The Apea-like HEPN domain-containing protein from Pseudomonas poses a problem of mixed chemistry. Its binding site spreads aromatic and aliphatic side chains across helices and loops, with charged groups among them. A binder has to cover the greasy surface while compensating for the water it strips from polar atoms.

Target sequence: MRGVELVTTLRWLSVDAPSGIYKIMPTVSIVVGRENIERYLPSDFDRFAGLIESTYFRSANHLVVCEVEDLDAWDGYQSADEILHVWLLYVEWILQDSWLIKDNCFICEIAYCRFERLGKVNWANNKLYAQASTTQGFRNAMVTFDRSELELWADKSILLRTRLHETGYRITTSVIDKVTTRFARFLNFVNISRCASSPAMKIAQMCSALESLFSTTTTELTHRLSERVSFFVGGTPEEMESNYQFMKKVYSVRSQVTHGAPVSKSLAGEISSLSERMLELQRLITFKILEDETAGVVVGGKDENIESYFRKCLFFGVH

The starting design is a 65-residue minibinder that meets the site mainly through two helices: MSEEERKIFQYVMLNSEFKLSDKDFFKLLYEAFQILKKSGDDSDKAFKKVAELLKKYGFSVEGLL

Structure prediction before any mutation:
């Protein structure tokens, strides 16, 4: 019993990994296995949460736990509510990163924070209100992460924070903030797309995400963006052609659906498939930004650097 | 959660994680959020106070202000 900790379980996440504690980011872990889960759910939890909620948590497939060693020795806290509020931002961060692993609609329906100090215990509960849906628009699709996917979640989380720290990226929740980098605007639009209710609206927002990264003028049209996406992702000539044609198709479809015209059943099925491939493409782009130092510097730089990078792709080939 | 809280969380996370223990990092976030709460709807005043807190921990605040 650590004295101060948050516990939750993410709806629509199933974890298929050996019993253990899997750190995802500083202070935040996923707990797997009955014995491990029980250690985070003390008997006074049942009294506070009630029978239905405590049964749900004790039978859960996993917990998300937020904890810090020796935090209970600090006398600055006033209530479990205030601590819980801070911890929910940590939970929100890993939810916003989870698409890097695969498509999901994970939500935090309820979290509990226990605060024990000087032998007195109080509890608070709250939730995150933002609700993602899958690229297909589902808000109730169960998605399984195995051990390697949990490890990838932790790895991509660390890499993202390290790259942004090293390059001086500024991430905000506003796309209009003057200090907002291209990558920060991209990530914000990806988050908006994940919360959009339909695949069509997700496509529109994901197009805005790519424009945030690669457009240098207001006259940047379908052809130039499709070219830049294809060059940036790279791959074999066949893969580059496929991604170019895919992006042209996406923009054609976006134009049709943003004007409110009726959509055929055939097009609706196609839109869902395009939405899925768009997120996969954005994941590849993000991985390149995180893993390739040259790519990260280019998207963090001035418009001239972006122009120069893609001009070199035309004349000398992709990197 | 407010836009201000997310902005401060992101800034502190990206600029202090690699310099502070988990305990000191959590304490810094908690203190910053208490400043926001006490400042009400005066976000400029709140950000100035958070900037002073961050400077005390040795951080640059150029991107926050």
């Amino acid at each position: 019993m650590r004295g101060v900790e948050l516990v939750t379980t993410l709806r629509w996440l199933s974890v298929d990994a050996p019993s253990g504690i899997y750190k995802i980011m500083p202070t935040v872990s996923i707990v797997v296995g009955r014995e491990n889960i029980e250690r985070y759910l003390p008997s006074d939890f049942d009294r506070f949460a009630g029978l239905i909620e405590s049964t749900y948590f004790r039978s859960a497939n996993h917990l998300v736990v937020c904890e810090v060693e020796d935090l209970d020795a600090w006398d600055g806290y006033q209530s479990a509510d205030e601590i819980l509020h801070v911890w929910l931002l940590y939970v929100e961060w890993i939810l916003q990163d989870s698409w890097l692993i695969k498509d999901n609609c994970f939500i935090c329906e309820i979290a509990y924070c226990r605060f024990e100090r000087l032998g007195k215990v109080n509890w608070a509960n709250n939730k995150l209100y933002a609700q993602a849906s899958t690229t297909q628009g589902f808000r109730n699709a169960m998605v399984t992460f195995d051990r390697s996917e949990l490890e990838l979640w932790a790895d991509k989380s660390i890499l993202l924070r390290t790259r942004l720290h090293e390059t001086g990226y500024r991430i905000t929740t506003s796309v209009i903030d003057k200090v907002t980098t291209r990558f920060a605007r991209f990530l914000n639009f990806v988050n908006i797309s994940r919360c959009a209710s339909s695949p069509a609206m997700k496509i529109a927002q994901m197009c805005s995400a790519l424009e945030s990264l690669f457009s240098t003028t207001t006259t940047e049209l379908t052809h130039r963006l499709s070219e830049r996406v294809s060059f940036f992702v790279g791959g074999t000539p066949e893969e580059m052609e496929s991604n170019y044609q895919f992006m042209k198709k996406v923009y054609s479809v976006r134009s049709q659906v943003t004007h409110g015209a009726p959509v055929s059943k055939s097009l609706a099925g196609e839109i869902s498939s395009l939405s899925e491939r768009m997120l996969e493409l954005q994941r590849l782009i993000t991985f390149k930004i995180l893993e390739d130092e040259t790519a990260g510097v280019v998207v963090g730089g001035k418009d001239e650097n972006i122009e120069s990078y893609f001009r070199k792709c035309l004349f000398f080939g992709v990197h | 959660m407010s836009e201000e809280e997310r902005k401060i969380f992101q800034y502190v996370m990206l600029n202090s994680e690699f310099k502070l223990s988990d305990k000191d990092f959590f304490k810094l976030l908690y203190e910053a959020f208490q400043i926001l709460k006490k400042s009400g709807d005066d976000s400029d005043k709140a950000f100035k106070k958070v900037a002073e807190l961050l400077k005390k921990y040795g951080f640059s605040v150029e991107g926050l202000l």

All structures and binding outcomes here come from computation rather than measurement. Each design is compared with the baseline, the best design up to that point.

## Design 1: F33->L/K38->D

Problem: What happens when F33->L/K38->D replaces a ring and reverses a charge on the binder's second helix?

Solution: The modelled interface improves, and both substitutions enter the baseline. Leucine covers the target's V86 and L89, just as phenylalanine does, while position 38 has no lasting contact as either lysine or aspartate. These contacts offer no clear explanation, and neither substitution can be credited alone.

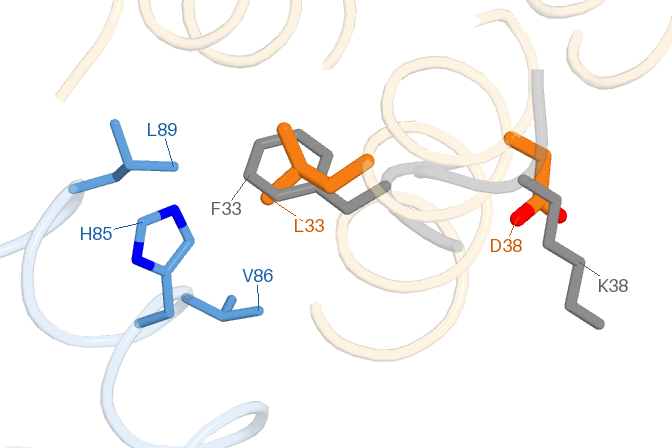
F33->L/K38->D is shown with target H85, V86 and L89, with old side chains in gray, new ones in orange and target residues in blue. Only one of the repeated predictions is pictured each time, with dashes for its possible hydrogen bonds; the discussion ignores those that don't recur across predictions.

## Design 2: F25->P

Problem: How does the binder respond to F25->P in its second helix?

Solution: The modelled interface deteriorates severely, so F25 stays. Its ring rests against the target's Y90, whereas the proline variant cannot be placed reliably on the target. Proline removes that ring and lacks the backbone NH used in helical hydrogen bonding, so both packing and helix shape may suffer.

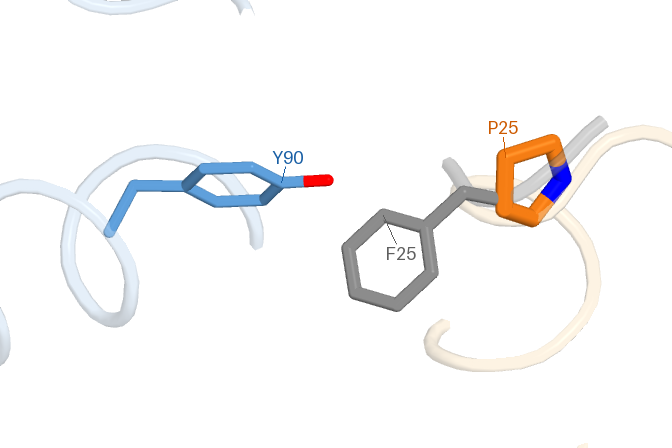
F25->P is overlaid on the baseline pose beside target Y90.

## Design 3: Y30->L

Problem: What does Y30->L do, exchanging a phenol for an aliphatic side chain in the second helix?

Solution: The modelled interface holds about level, and the baseline keeps Y30. Tyrosine lies against target W74, Y77 and V86 and hydrogen-bonds to E82 and the backbone of Q78. Leucine gives up those bonds but touches target W74, Q78, I83 and V86. Nonpolar packing may compensate, since hydrogen bonds often bring little net gain when water can make them too.

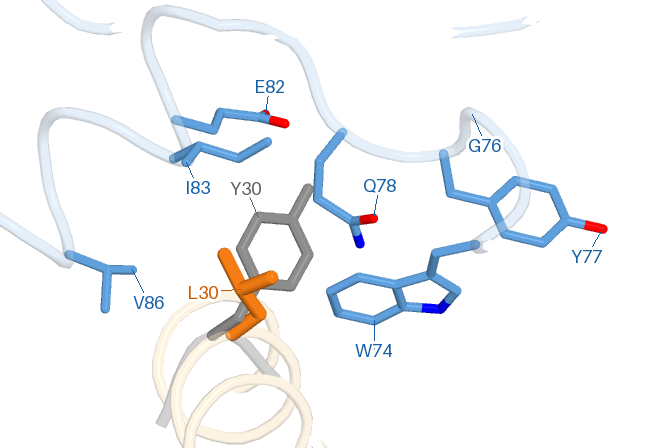
Y30->L appears among target W74, Y77, Q78, E82, I83 and V86.

## Design 4: Q34->L

Problem: One helical turn along, does Q34->L change anything?

Solution: It is expected neither to help nor to hurt, and is not adopted. Both glutamine and leucine only graze the target's E82, so the added hydrophobic surface probably finds little to cover.

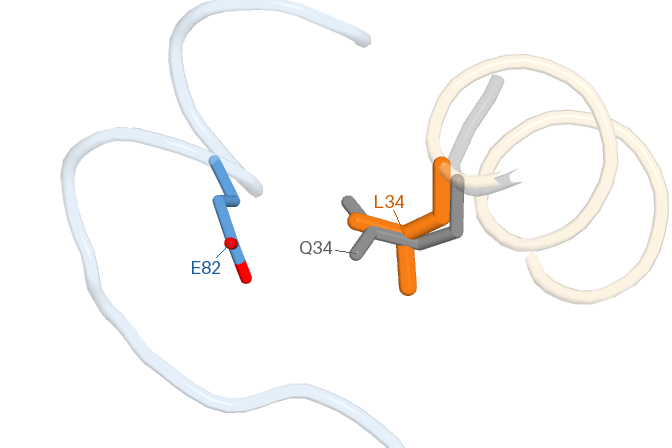
Q34->L is shown beside target E82.

## Design 5: L33->Y

Problem: What follows when L33->Y puts a ring back at this second-helix position, now with a hydroxyl?

Solution: The modelled interface improves, and Y33 joins the baseline. Leucine contacts target V86 and L89. Tyrosine keeps V86, leaves L89 and reaches E82 and H85, hydrogen-bonding to the histidine. A ring with a polar tip seems well matched to this boundary between greasy and polar target residues.

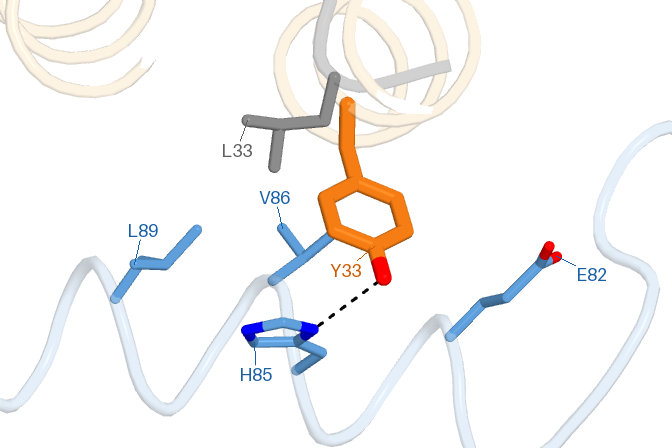
L33->Y is drawn with target E82, H85, V86 and L89.

## Design 6: F26->W

Problem: How does a larger aromatic group fare in the second helix, with F26->W?

Solution: This substitution is expected to hurt, and F26 remains. Phenylalanine occupies a hydrophobic pocket formed by target V68, L71, Y77, I83, V86 and W87. Tryptophan keeps most of these neighbours, exchanging V68 for target L6 and T27, while the binder's D22 loses its hydrogen bond to the T27 backbone. The extra bulk may disturb the fit around the pocket.

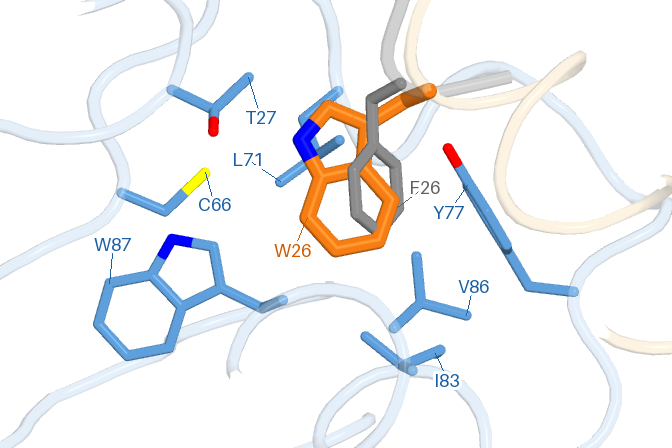
F26->W is shown among target T27, L71, Y77, I83, V86 and W87.

## Design 7: E17->V

Problem: On the binder's first helix, E17->V trades a charge for a small nonpolar group. Which way does the prediction move?

Solution: The modelled interface improves, and V17 is carried forward. Glutamate touches target P26, forms a salt bridge with R161 and hydrogen-bonds to Y90. Valine loses the polar links and nestles against target M25, P26, Y90 and W93. In such nonpolar surroundings, the cost of dehydrating a carboxylate plausibly outweighs what its bonds repay.

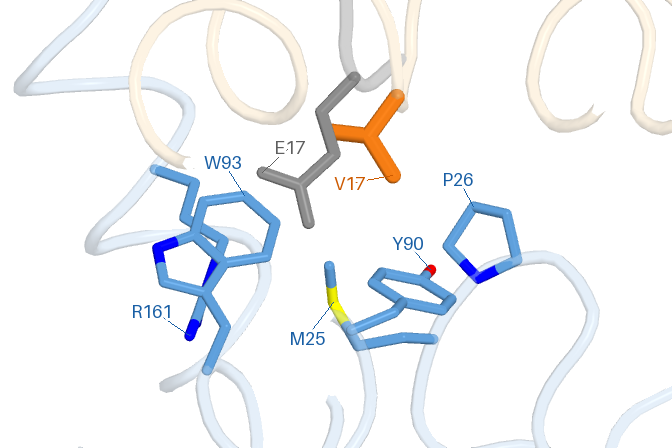
E17->V appears with target M25, P26, Y90, W93 and R161.

## Design 8: M13->I/Y30->I

Problem: What comes of placing an isoleucine in each interface helix, through M13->I/Y30->I?

Solution: The pair is expected to hurt greatly, and neither is kept. Position 13 still meets target Y90 and W93. Position 30 loses its hydrogen bonds and its contacts with target Y77, E82 and I83, touching only W74 and V86. Leucine is tolerated there without those bonds, so their loss is unlikely to be the whole story. Isoleucine branches close to the backbone and may fit poorly at either position, but the effects cannot be separated.

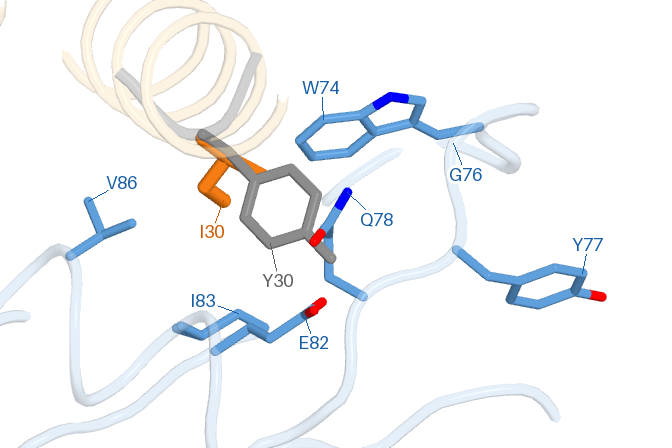
Y30->I is shown with target W74, Y77, Q78, E82, I83 and V86.

## Design 9: F26->L

Problem: What about a smaller hydrophobic side chain at binder position 26, F26->L?

Solution: The modelled interface deteriorates, leaving the baseline as it is. Phenylalanine reaches target L71, Y77, I83, V86 and W87, but leucine touches only W74. It appears too short to fill the pocket, which together with the tryptophan result suggests that size and shape both matter.

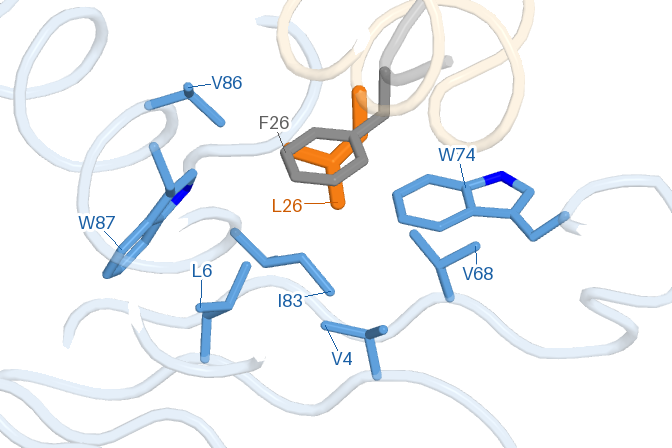
F26->L is drawn near target V68, W74, I83, V86 and W87.

## Design 10: V17->I/F18->N

Problem: V17->I/F18->N enlarges one first-helix side chain and makes its neighbour small and polar. What is the result?

Solution: The modelled interface deteriorates sharply, and both substitutions are dropped. Isoleucine keeps valine's contacts except for target W93. The binder's F18 covers target M25, P26, I158 and R161, whereas asparagine merely brushes P26 and I158. Losing the ring is a plausible cause, though the change at 17 may contribute.

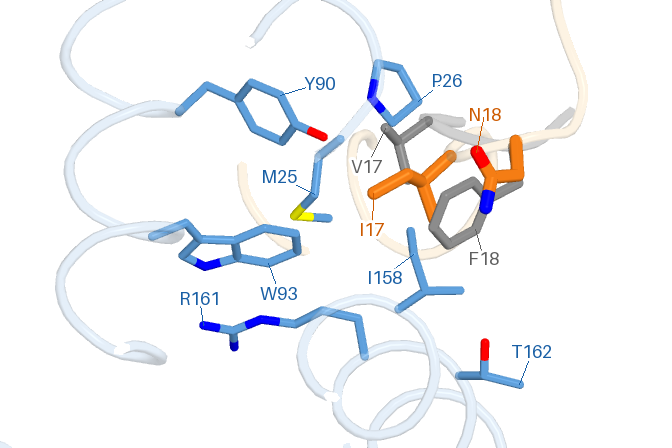
V17->I/F18->N appears with target M25, P26, Y90, W93, I158 and R161.

## Design 11: K23->R

Problem: Early in the binder's second helix, how does K23->R, a swap of positive groups, compare?

Solution: The modelled interface is essentially unchanged, so lysine stays. Both side chains touch target V68, and arginine adds a hydrogen bond to the backbone of target E69. That bond brings no evident benefit, perhaps because water competes for the loop.

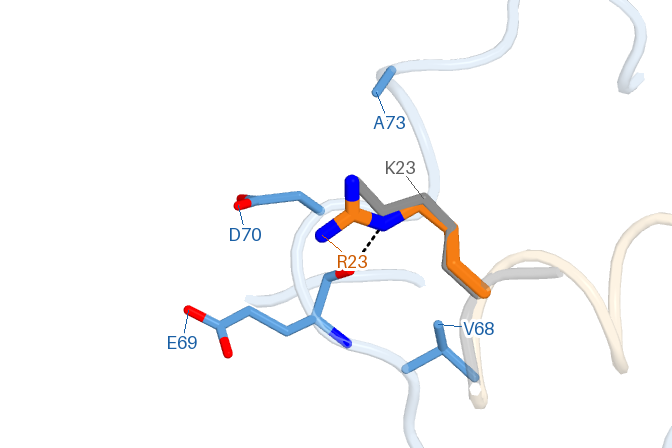
K23->R is shown beside target V68, E69, D70 and A73.

## Design 12: K23->H

Problem: And if K23->H puts a shorter, mostly neutral side chain at the same position?

Solution: Little change is expected, and the baseline stands. Histidine preserves the contact with target V68, suggesting that this binder position does not need a full positive charge.

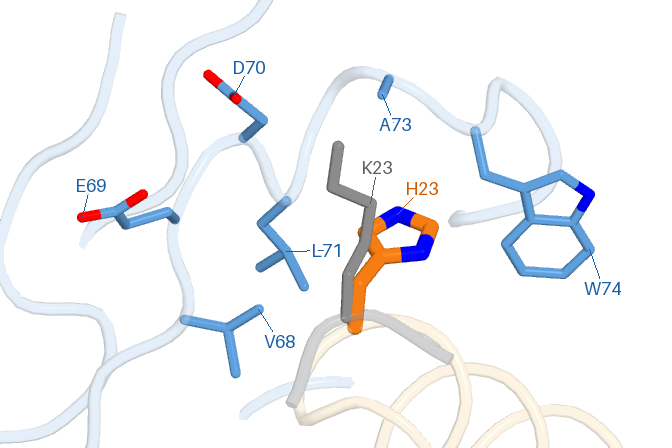
K23->H is drawn with target V68, E69, D70, L71, A73 and W74.

## Design 13: F9->Y

Problem: What does adding a hydroxyl to a first-helix ring, F9->Y, do?

Solution: It is expected to hurt badly, and F9 is retained. Either ring rests on target L89, so that contact does not explain the result. Elsewhere contacts shift, with binder M1 losing target L89 and binder V17 losing target M25. The hydroxyl may lack room or a polar partner, but that is conjecture.

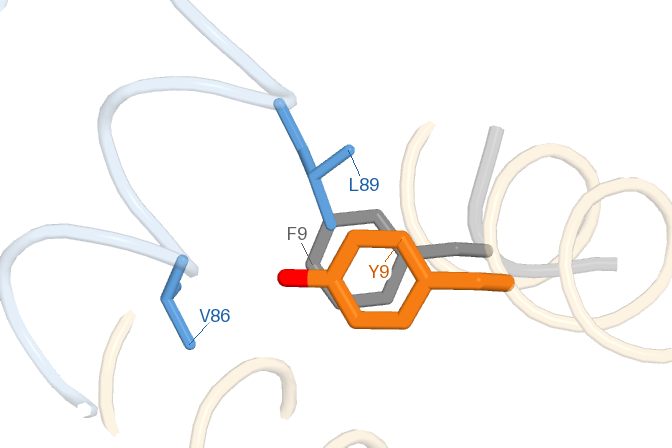
F9->Y is shown next to target V86 and L89.

## Design 14: F26->E

Problem: How does the second helix fare with an acidic residue introduced by F26->E?

Solution: The modelled interface deteriorates drastically, and the substitution is discarded. Phenylalanine sits among the target's hydrophobic L71, Y77, I83, V86 and W87, but with glutamate no dependable bound arrangement emerges. Removing the ring and asking this pocket to bury a charge is probably too costly.

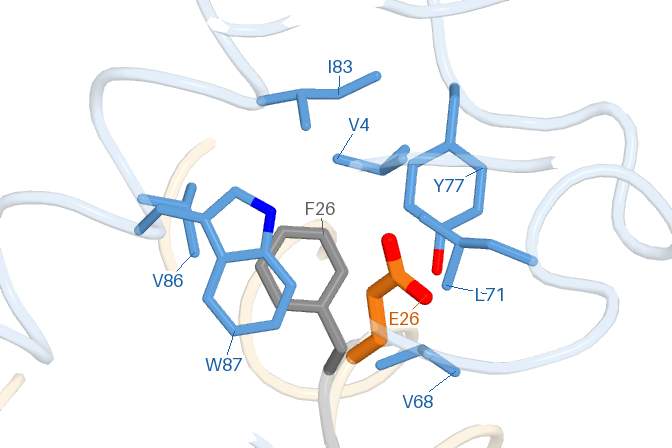
F26->E is overlaid on the baseline pose among target L71, Y77, I83, V86 and W87.

## Design 15: F9->M

Problem: What happens when F9->M replaces a first-helix ring with a flexible, sulfur-containing chain?

Solution: The modelled interface stays much the same, and the baseline keeps F9. Methionine, like phenylalanine, lies against target L89. Set beside the tyrosine result, this suggests that being nonpolar matters more here than being aromatic.

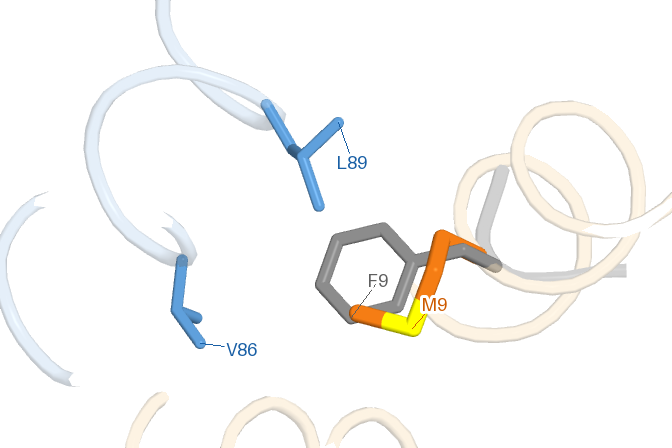
F9->M appears beside target V86 and L89.

## What the target wants

The best design overall is design 7, which carries E17->V/F33->Y/K38->D relative to the start and has a greatly improved modelled interface.

Final sequence: MSEEERKIFQYVMLNSVFKLSDKDFFKLLYEAYQILKDSGDDSDKAFKKVAELLKKYGFSVEGLL

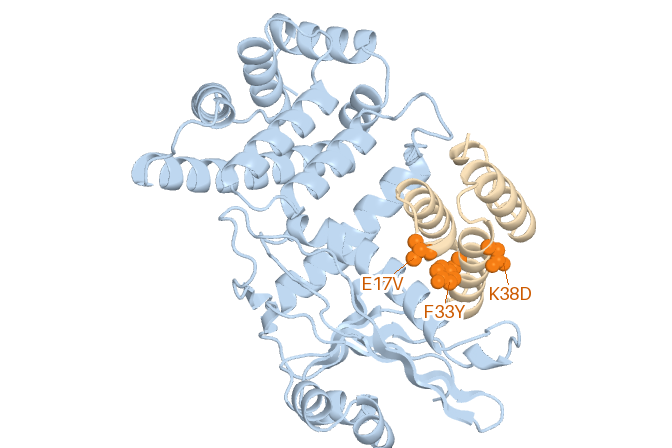
The whole final complex shows the target in pale blue and the binder in pale orange, with the side chains from E17->V/F33->Y/K38->D as orange spheres.

The predictions favor a closely fitted hydrophobic centre. On the binder's second helix, phenylalanine at 26 suits the pocket around target I83 and W87 better than tryptophan, leucine or glutamate, and F25 covers target Y90. On the first helix, they favor valine over glutamate at 17, facing target M25, P26, Y90 and W93, and phenylalanine or methionine at 9, facing target L89. The binder's M13 and F18 look worth keeping, although each is changed only alongside another residue.

Toward the polar border, the predictions favor tyrosine at 33, within hydrogen-bonding reach of target H85. Binder position 30 accepts tyrosine or leucine, and positions 23 and 34 tolerate the alternatives tried. The changes to avoid, by these models, are proline at 25, a larger, smaller or charged residue at 26, tyrosine at 9, and the pairs M13->I/Y30->I and V17->I/F18->N.